# Side-chain choices for a minibinder against a clostridial heavy metal-associated domain protein

The site on this heavy metal-associated domain protein from Clostridia poses a problem of mixed chemistry. Its helices present aliphatic and aromatic side chains alongside glutamates, amides and lysines, so a binder must cover nonpolar surface while leaving polar groups with water or a partner.

The target sequence is: MNIKNHIIKHFIKFKVVHSIPGRLRLKVSNASKIPQEAKEYDKYVVQGLKMLDGIKDVEFNYITGSVVITYDTKKTYEEKIVKWINKVIDIVLGDFKLIEENGQDNLEFVIDTLEQKLNEAIKTI

The starting design, an 88-residue minibinder with two helices at the interface, is: NAEEDAGLTPPQRHEKRLKRRQFLLFLFVFLYYTIRRVVAFLKRKLKGAGGGVARLLRRLISETQRMVEAARKLREAAEARIARMEAQ

Modelled complex:
Amino acid sequence: MNIKNHIIKHFIKFKVVHSIPGRLRLKVSNASKIPQEAKEYDKYVVQGLKMLDGIKDVEFNYITGSVVITYDTKKTYEEKIVKWINKVIDIVLGDFKLIEENGQDNLEFVIDTLEQKLNEAIKTI
Amino acid sequence: NAEEDAGLTPPQRHEKRLKRRQFLLFLFVFLYYTIRRVVAFLKRKLKGAGGGVARLLRRLISETQRMVEAARKLREAAEARIARMEAQ
């Protein structure tokens, strides 16, 4: 049993708190404790979420942990967006063994592997 | 993926890879700060613990701290990789 991984996954849970066609609001657990240093990477998150066709805009409120996603209902839908976000989380967190075994001295392998998994996730979503 | 890439020019493939790496950089930053909060949580639990629970928590803290270091190194490596790509 890998108890630490289970605990870590608890700290990054999210849930849908409001949804209408074209607009989805998520609440990220413990997100109100996201450090200011992470804010400078917001454009990369938006770029990454937009890898799923149909996402128009993403807005973050780091104080409340709220994420609002607007999207083209002709191209995507709530369940697909949630599935995409869960898949992304699973790519980074679902393979803690990869990170534990290689994260100290084989960093390029870890990065290459996770990039490949991310790319494949888009194809299957 | 190869089908989509086949329709892209070399500069378009470069940009697509860059965006993926930038997204992955964010994920490493997020992981790093999340794991640090888990360490802080475990340390708080250790303060009230004795016996076998305390031994378990100390082991979990040690293992989790090792993951913090791995996440930090991954962040730094991803940053260097992006910097090299942006210079192209």

All structures and outcomes described here are computed predictions, untested by experiment. Each trial makes one or more substitutions in the parent, meaning the best design so far, and is compared with it.

1. N1D changes the binder's first residue, a loop asparagine that only grazes target K123. The variant scores level with the parent and is not kept. The aspartate is just as marginal a contact, which suggests that an opposite charge adds little when it is not held against its partner.

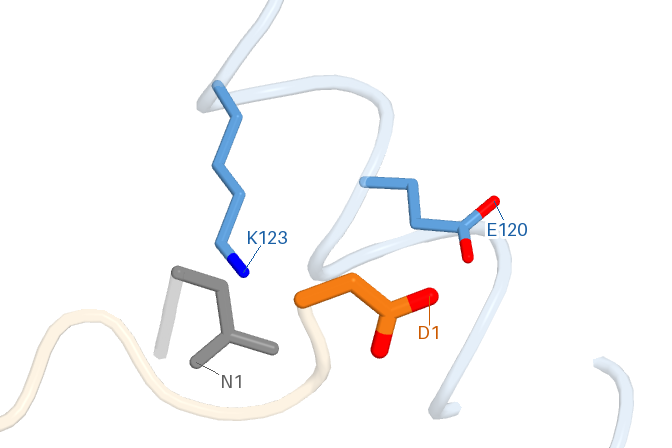
N1D near target E120 and K123, with the old binder laid onto the new pose, the old side chain gray, the new one orange and target residues blue. In every panel, a dashed line is a polar contact in that particular model; only those that persist from model to model count as bonds in the text.

2. F23V and Y33K both alter the first helix, where F23 rests against target V45, G48, V88 and L118, and Y33 against target P35 and E37. The pair is predicted to bind far more weakly and is dropped. Valine meets target Q47, G48 and M51 but no longer reaches V45, V88 or L118, and the lysine hardly engages. Losing either aromatic ring could contribute.

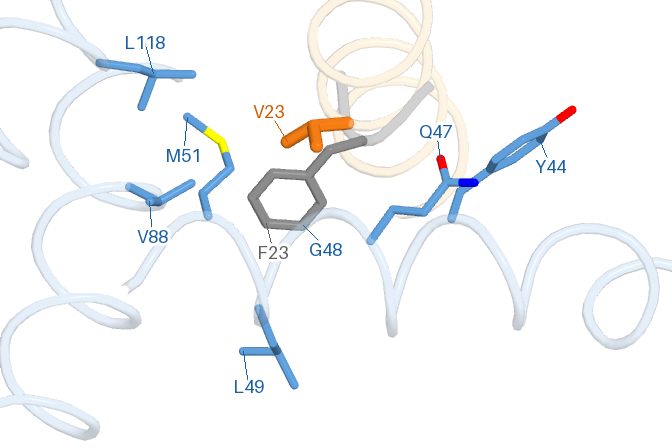
F23V among target Y44, Q47, G48, M51, V88 and L118.

3. R20L replaces a first-helix arginine that contacts target M51 and hydrogen-bonds to N119, while E69L replaces a second-helix glutamate at the fringe of target Q104. The prediction is essentially unchanged, and the parent stays. Binder L20 lies against target M51, E115 and L118, and L69 finds no lasting contact. New nonpolar contact may roughly repay the lost hydrogen bond.

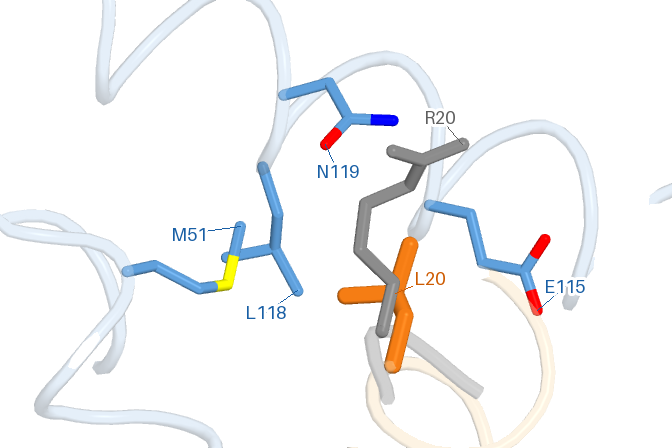
R20L beside target M51, E115, L118 and N119.

4. Y33E removes the ring next to target P35 and E37, and K73Q changes a second-helix lysine that hydrogen-bonds to target Q104 and touches L107. The variant ties with the parent and is set aside. The glutamate retains the tyrosine's neighbors despite facing a like charge, while the glutamine loses the hydrogen bond. Neither original side chain appears essential.

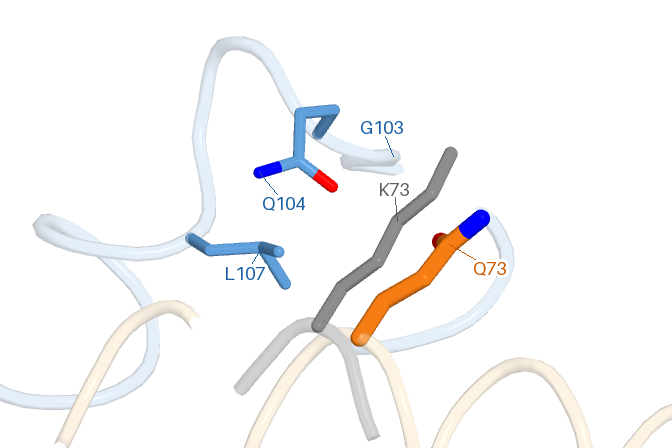
K73Q with target G103, Q104 and L107.

5. L25I swaps in an isomer where the first helix meets target Y41 and Y44. The result is a predicted loss, so leucine stays. Isoleucine keeps the contact with Y41 but gives up Y44. Since both side chains are hydrophobic, shape is the likely cause: branching closer to the backbone seems to fit these tyrosines less well.

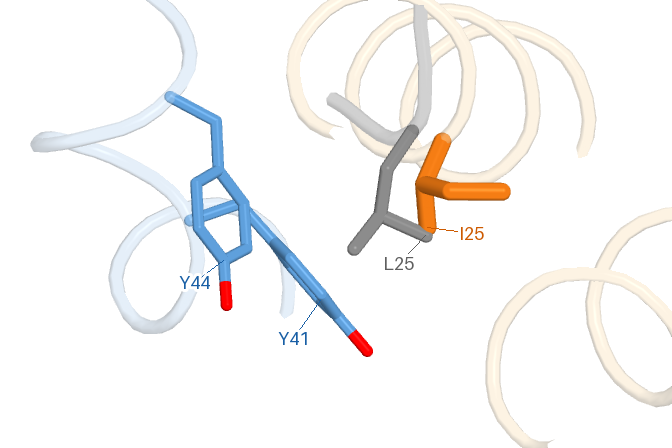
L25I against target Y41 and Y44.

6. Q22V and F26L lie about a turn apart on the first helix. Q22 touches target Y44 and hydrogen-bonds to Q47, while F26 contacts target Y41 and V45. The pair scores about the same as the parent, which is retained. The pose shifts, with valine on target Y44, leucine on Y41 and Y44, and new salt bridges elsewhere. These may offset the missing bond to Q47.

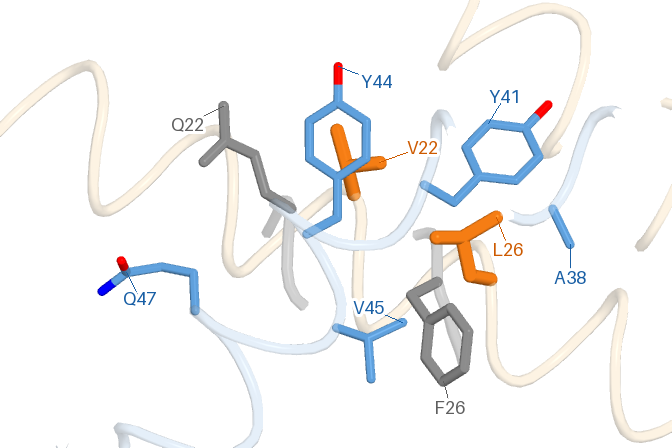
F26L and Q22V near target Y41, Y44, V45 and Q47.

7. Y33L changes the tyrosine beside target P35 and E37, and A70F enlarges a second-helix alanine facing target G103. Predicted binding holds steady, and neither is carried forward. The leucine adds target A38, and the phenylalanine adds target I99 and L107. Contacts lost elsewhere, including binder L24 with target I111, may cancel any benefit.

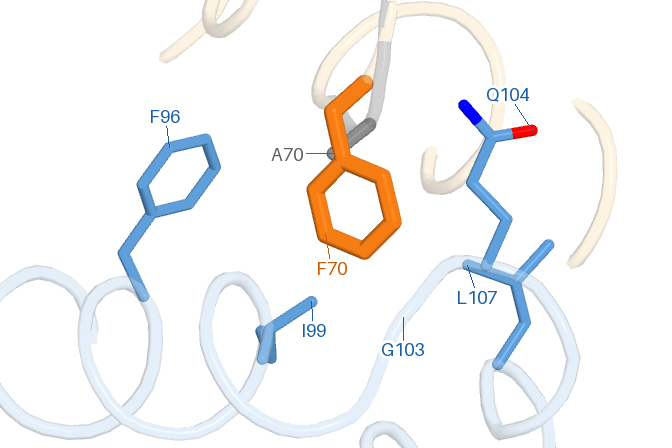
A70F among target F96, I99, G103, Q104 and L107.

8. F26K puts a lysine in place of the ring that contacts target Y41 and V45. It scores far below the parent and is discarded. Lysine touches target Y41 and Y44, as leucine did in trial 6, so the likely difference is charge. Partly burying an amino group costs it water, and no salt bridge to the lysine compensates.

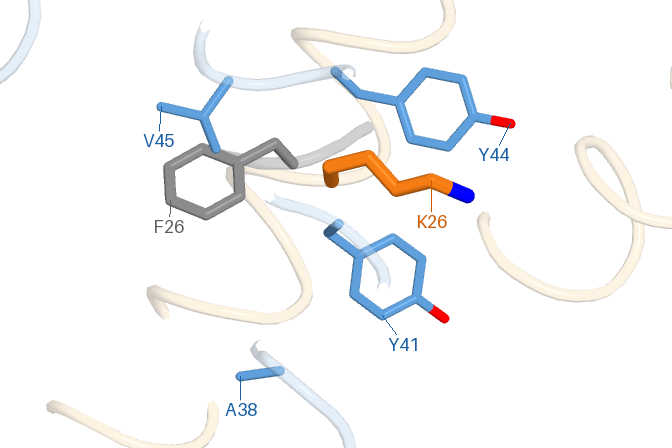
F26K with target A38, Y41, Y44 and V45.

9. A77L lengthens a second-helix side chain that sits against target L107. There is no clear predicted change, so alanine remains. Leucine contacts the same residue and gains no other firm partner, so its extra bulk apparently adds little.

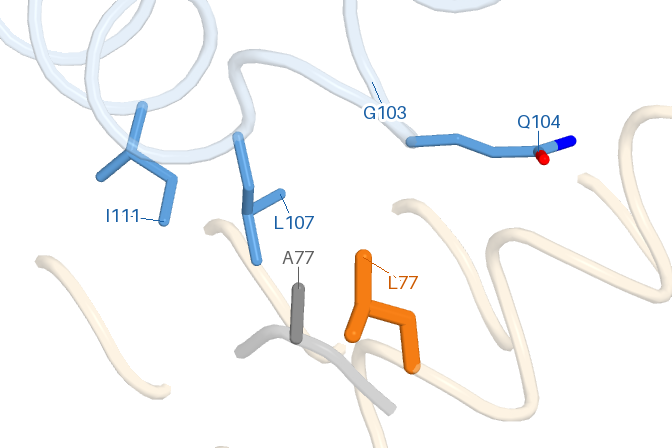
A77L near target Q104, L107 and I111.

10. Q22W replaces the glutamine that lies on target Y44 and hydrogen-bonds to Q47. The variant comes out behind in the prediction and is not kept. Tryptophan retains Y44 without the hydrogen bond, while binder L25 loses target Y44 and binder F23 loses target L118. Valine also lacked that bond in trial 6, so disturbance by the bulky ring is the more plausible explanation.

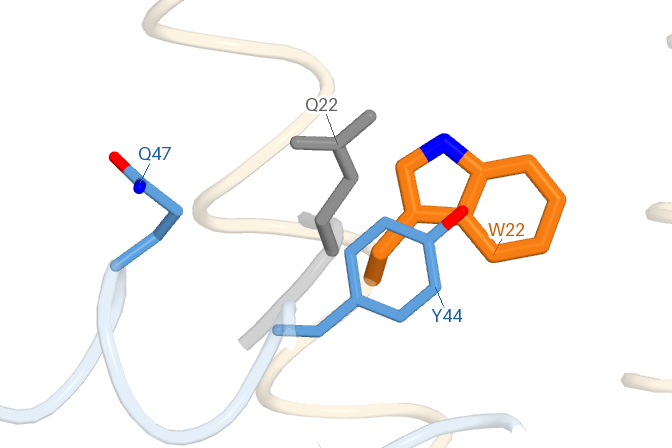
Q22W beside target Y44 and Q47.

11. R20F exchanges the arginine at target M51 and N119 for an aromatic residue. It is predicted to bind far more tightly and becomes the parent. The ring settles against target I111, E115 and L118, and binder R21 switches its salt bridge from target E115 to E108. Leucine here brought no gain in trial 3, so the ring's broad face and its reach to I111 probably matter beyond hydrophobicity alone.

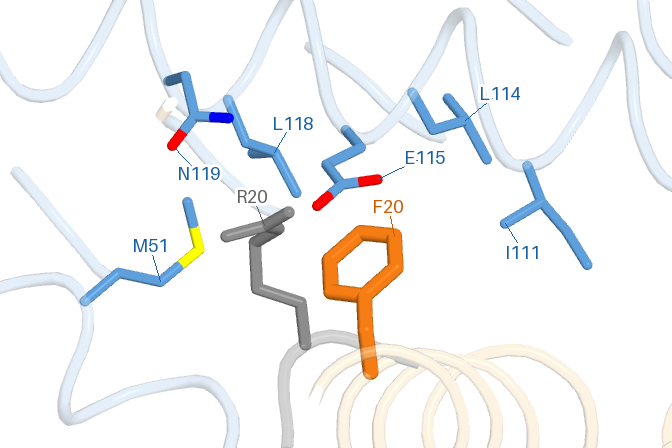
R20F among target M51, I111, E115, L118 and N119.

12. F30H alters a first-helix ring touching target I12, I34 and P35, and A78L alters a second-helix alanine just within reach of target L107. Together they give a predicted gain, and both join the parent. Histidine contacts target I34 and A38 and hydrogen-bonds to D42 and the A38 backbone, while leucine covers target L107 and I111. The polar pairing, the added nonpolar cover or both could be responsible.

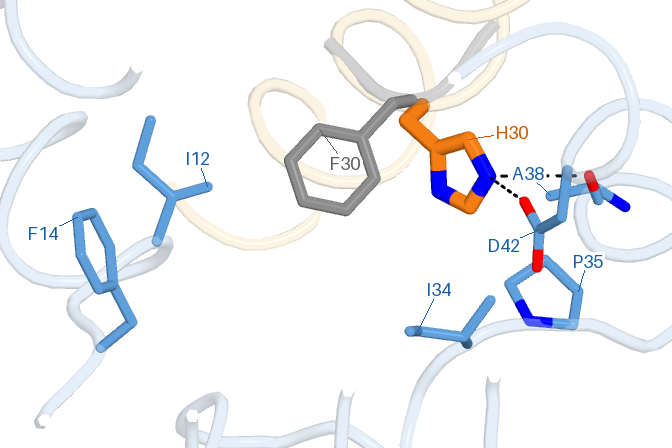
F30H with target I12, I34, P35, A38 and D42.

13. K19R changes a first-helix lysine that contacts target Q47 and makes a backbone hydrogen bond with it, and H30Y changes the histidine bonded to target A38 and D42. The variant scores on a par with the parent, which stands. Arginine still touches Q47, and tyrosine keeps the bond to D42. Both backbone hydrogen bonds disappear, suggesting that neither is indispensable.

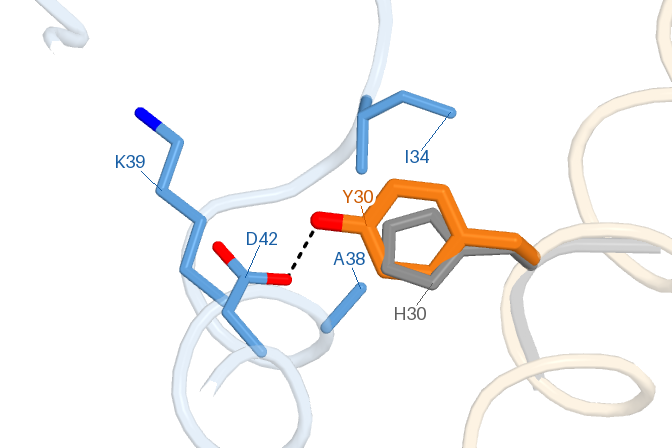
H30Y near target I34, A38, K39 and D42.

14. E4A trims a binder loop glutamate that hydrogen-bonds to target N119 and lies near the like charge of target E115. The prediction hardly moves, and the substitution is left out. Alanine has no stable contact with the target, so relief from repulsion may balance the lost bond.

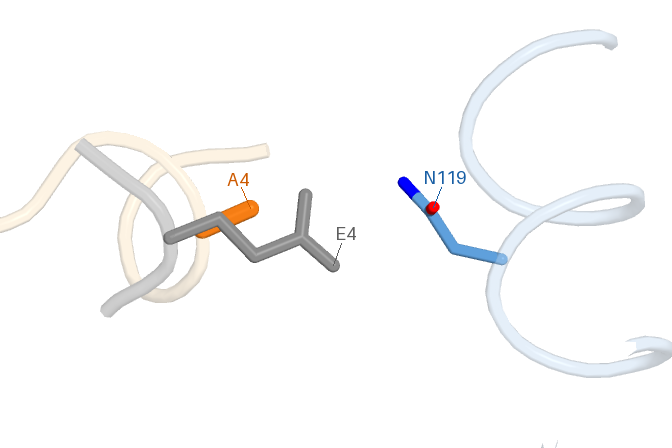
E4A with target N119.

15. R17Q and R21K change first-helix arginines that both form salt bridges with target E108, with R21 also touching target I111. The outcome is a predicted tie, leaving the parent in place. Glutamine disengages, while lysine preserves both interactions of R21. One positive partner may be enough for this glutamate.

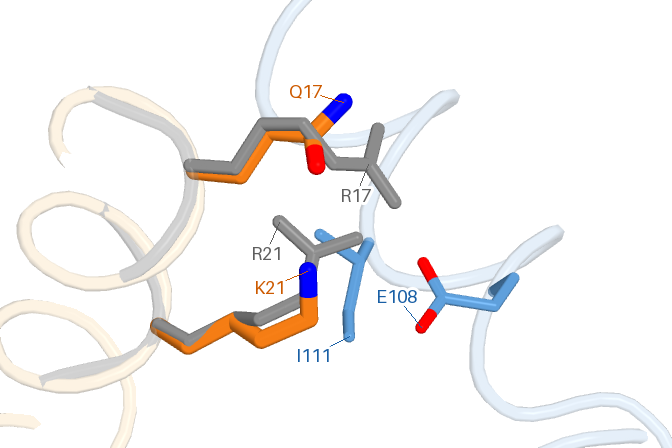
R21K and R17Q beside target E108 and I111.

16. Q22T and F23I alter neighbors: Q22 engages target Y44 and Q47, and F23 now rests on target V45 and G48. The pair is predicted to weaken binding greatly and is rejected. Threonine hydrogen-bonds to the backbone of target Y44, and isoleucine retains only G48. As in trial 2, a branched aliphatic residue seems a poor stand-in for the flat ring, although neither trial isolates position 23.

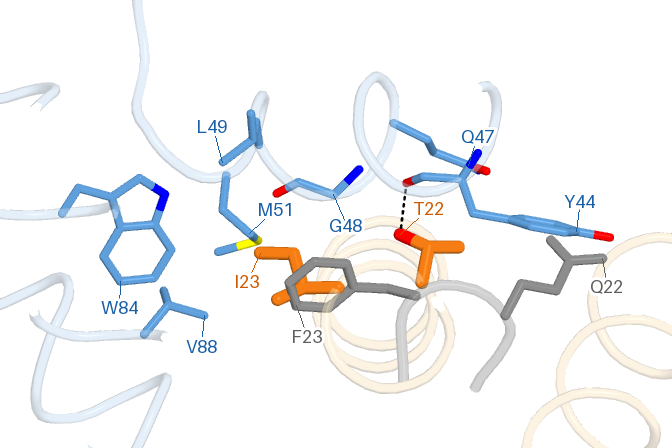
F23I and Q22T among target Y44, Q47, G48, M51 and V88.

17. T64Q lengthens a second-helix threonine that brushes target K4. It scores neither above nor below the parent and is not adopted. Glutamine hydrogen-bonds to the backbone of K4 and touches target I8, but binder E63 loses its salt bridge with K4. One interaction appears to be traded for another.

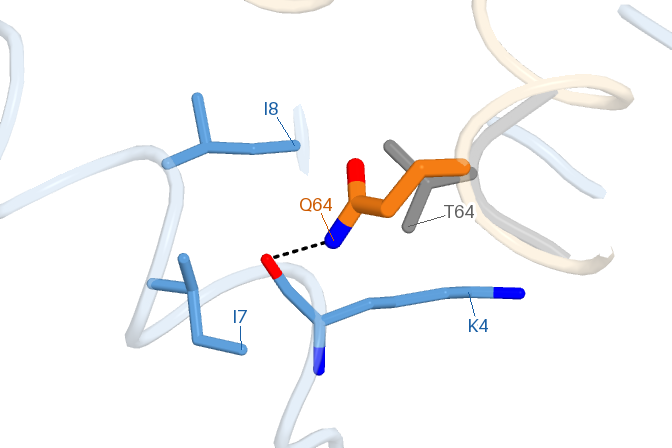
T64Q near target K4, I7 and I8.

The best design overall comes from trial 12 and carries R20F, F30H and A78L. It scores far above the start, and its interface is predicted with confidence.

Its sequence is: NAEEDAGLTPPQRHEKRLKFRQFLLFLFVHLYYTIRRVVAFLKRKLKGAGGGVARLLRRLISETQRMVEAARKLREALEARIARMEAQ

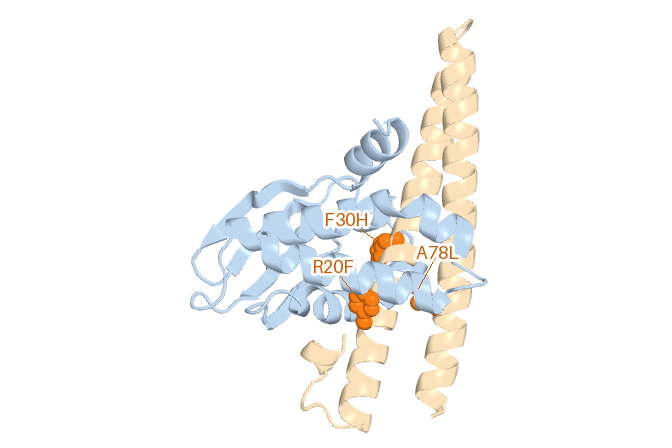
The final complex, with the target pale blue, the binder pale orange and the side chains that differ from the start as orange spheres.

For this target, the predictions favor a first helix with a closely fitted hydrophobic face. The clearest preference is for phenylalanine at binder position 20, against target I111, E115 and L118. They also favor leucine over isoleucine at 25, a nonpolar residue at 26 beside target Y41 and, judging from paired substitutions, phenylalanine at 23 over target G48. A ring at binder position 30 that can hydrogen-bond to target D42 is favored in combination with leucine at 78 against target L107 and I111.

The choices to avoid in the binder are lysine at 26, tryptophan at 22, and branching near the backbone at 25 and probably 23. The substitutions tried in the opening loop and at 64, 69, 70, 73 and 77 leave predicted binding about the same, even when they add contacts. What the predictions reward most is side-chain shape and nonpolar character along binder positions 20 to 26.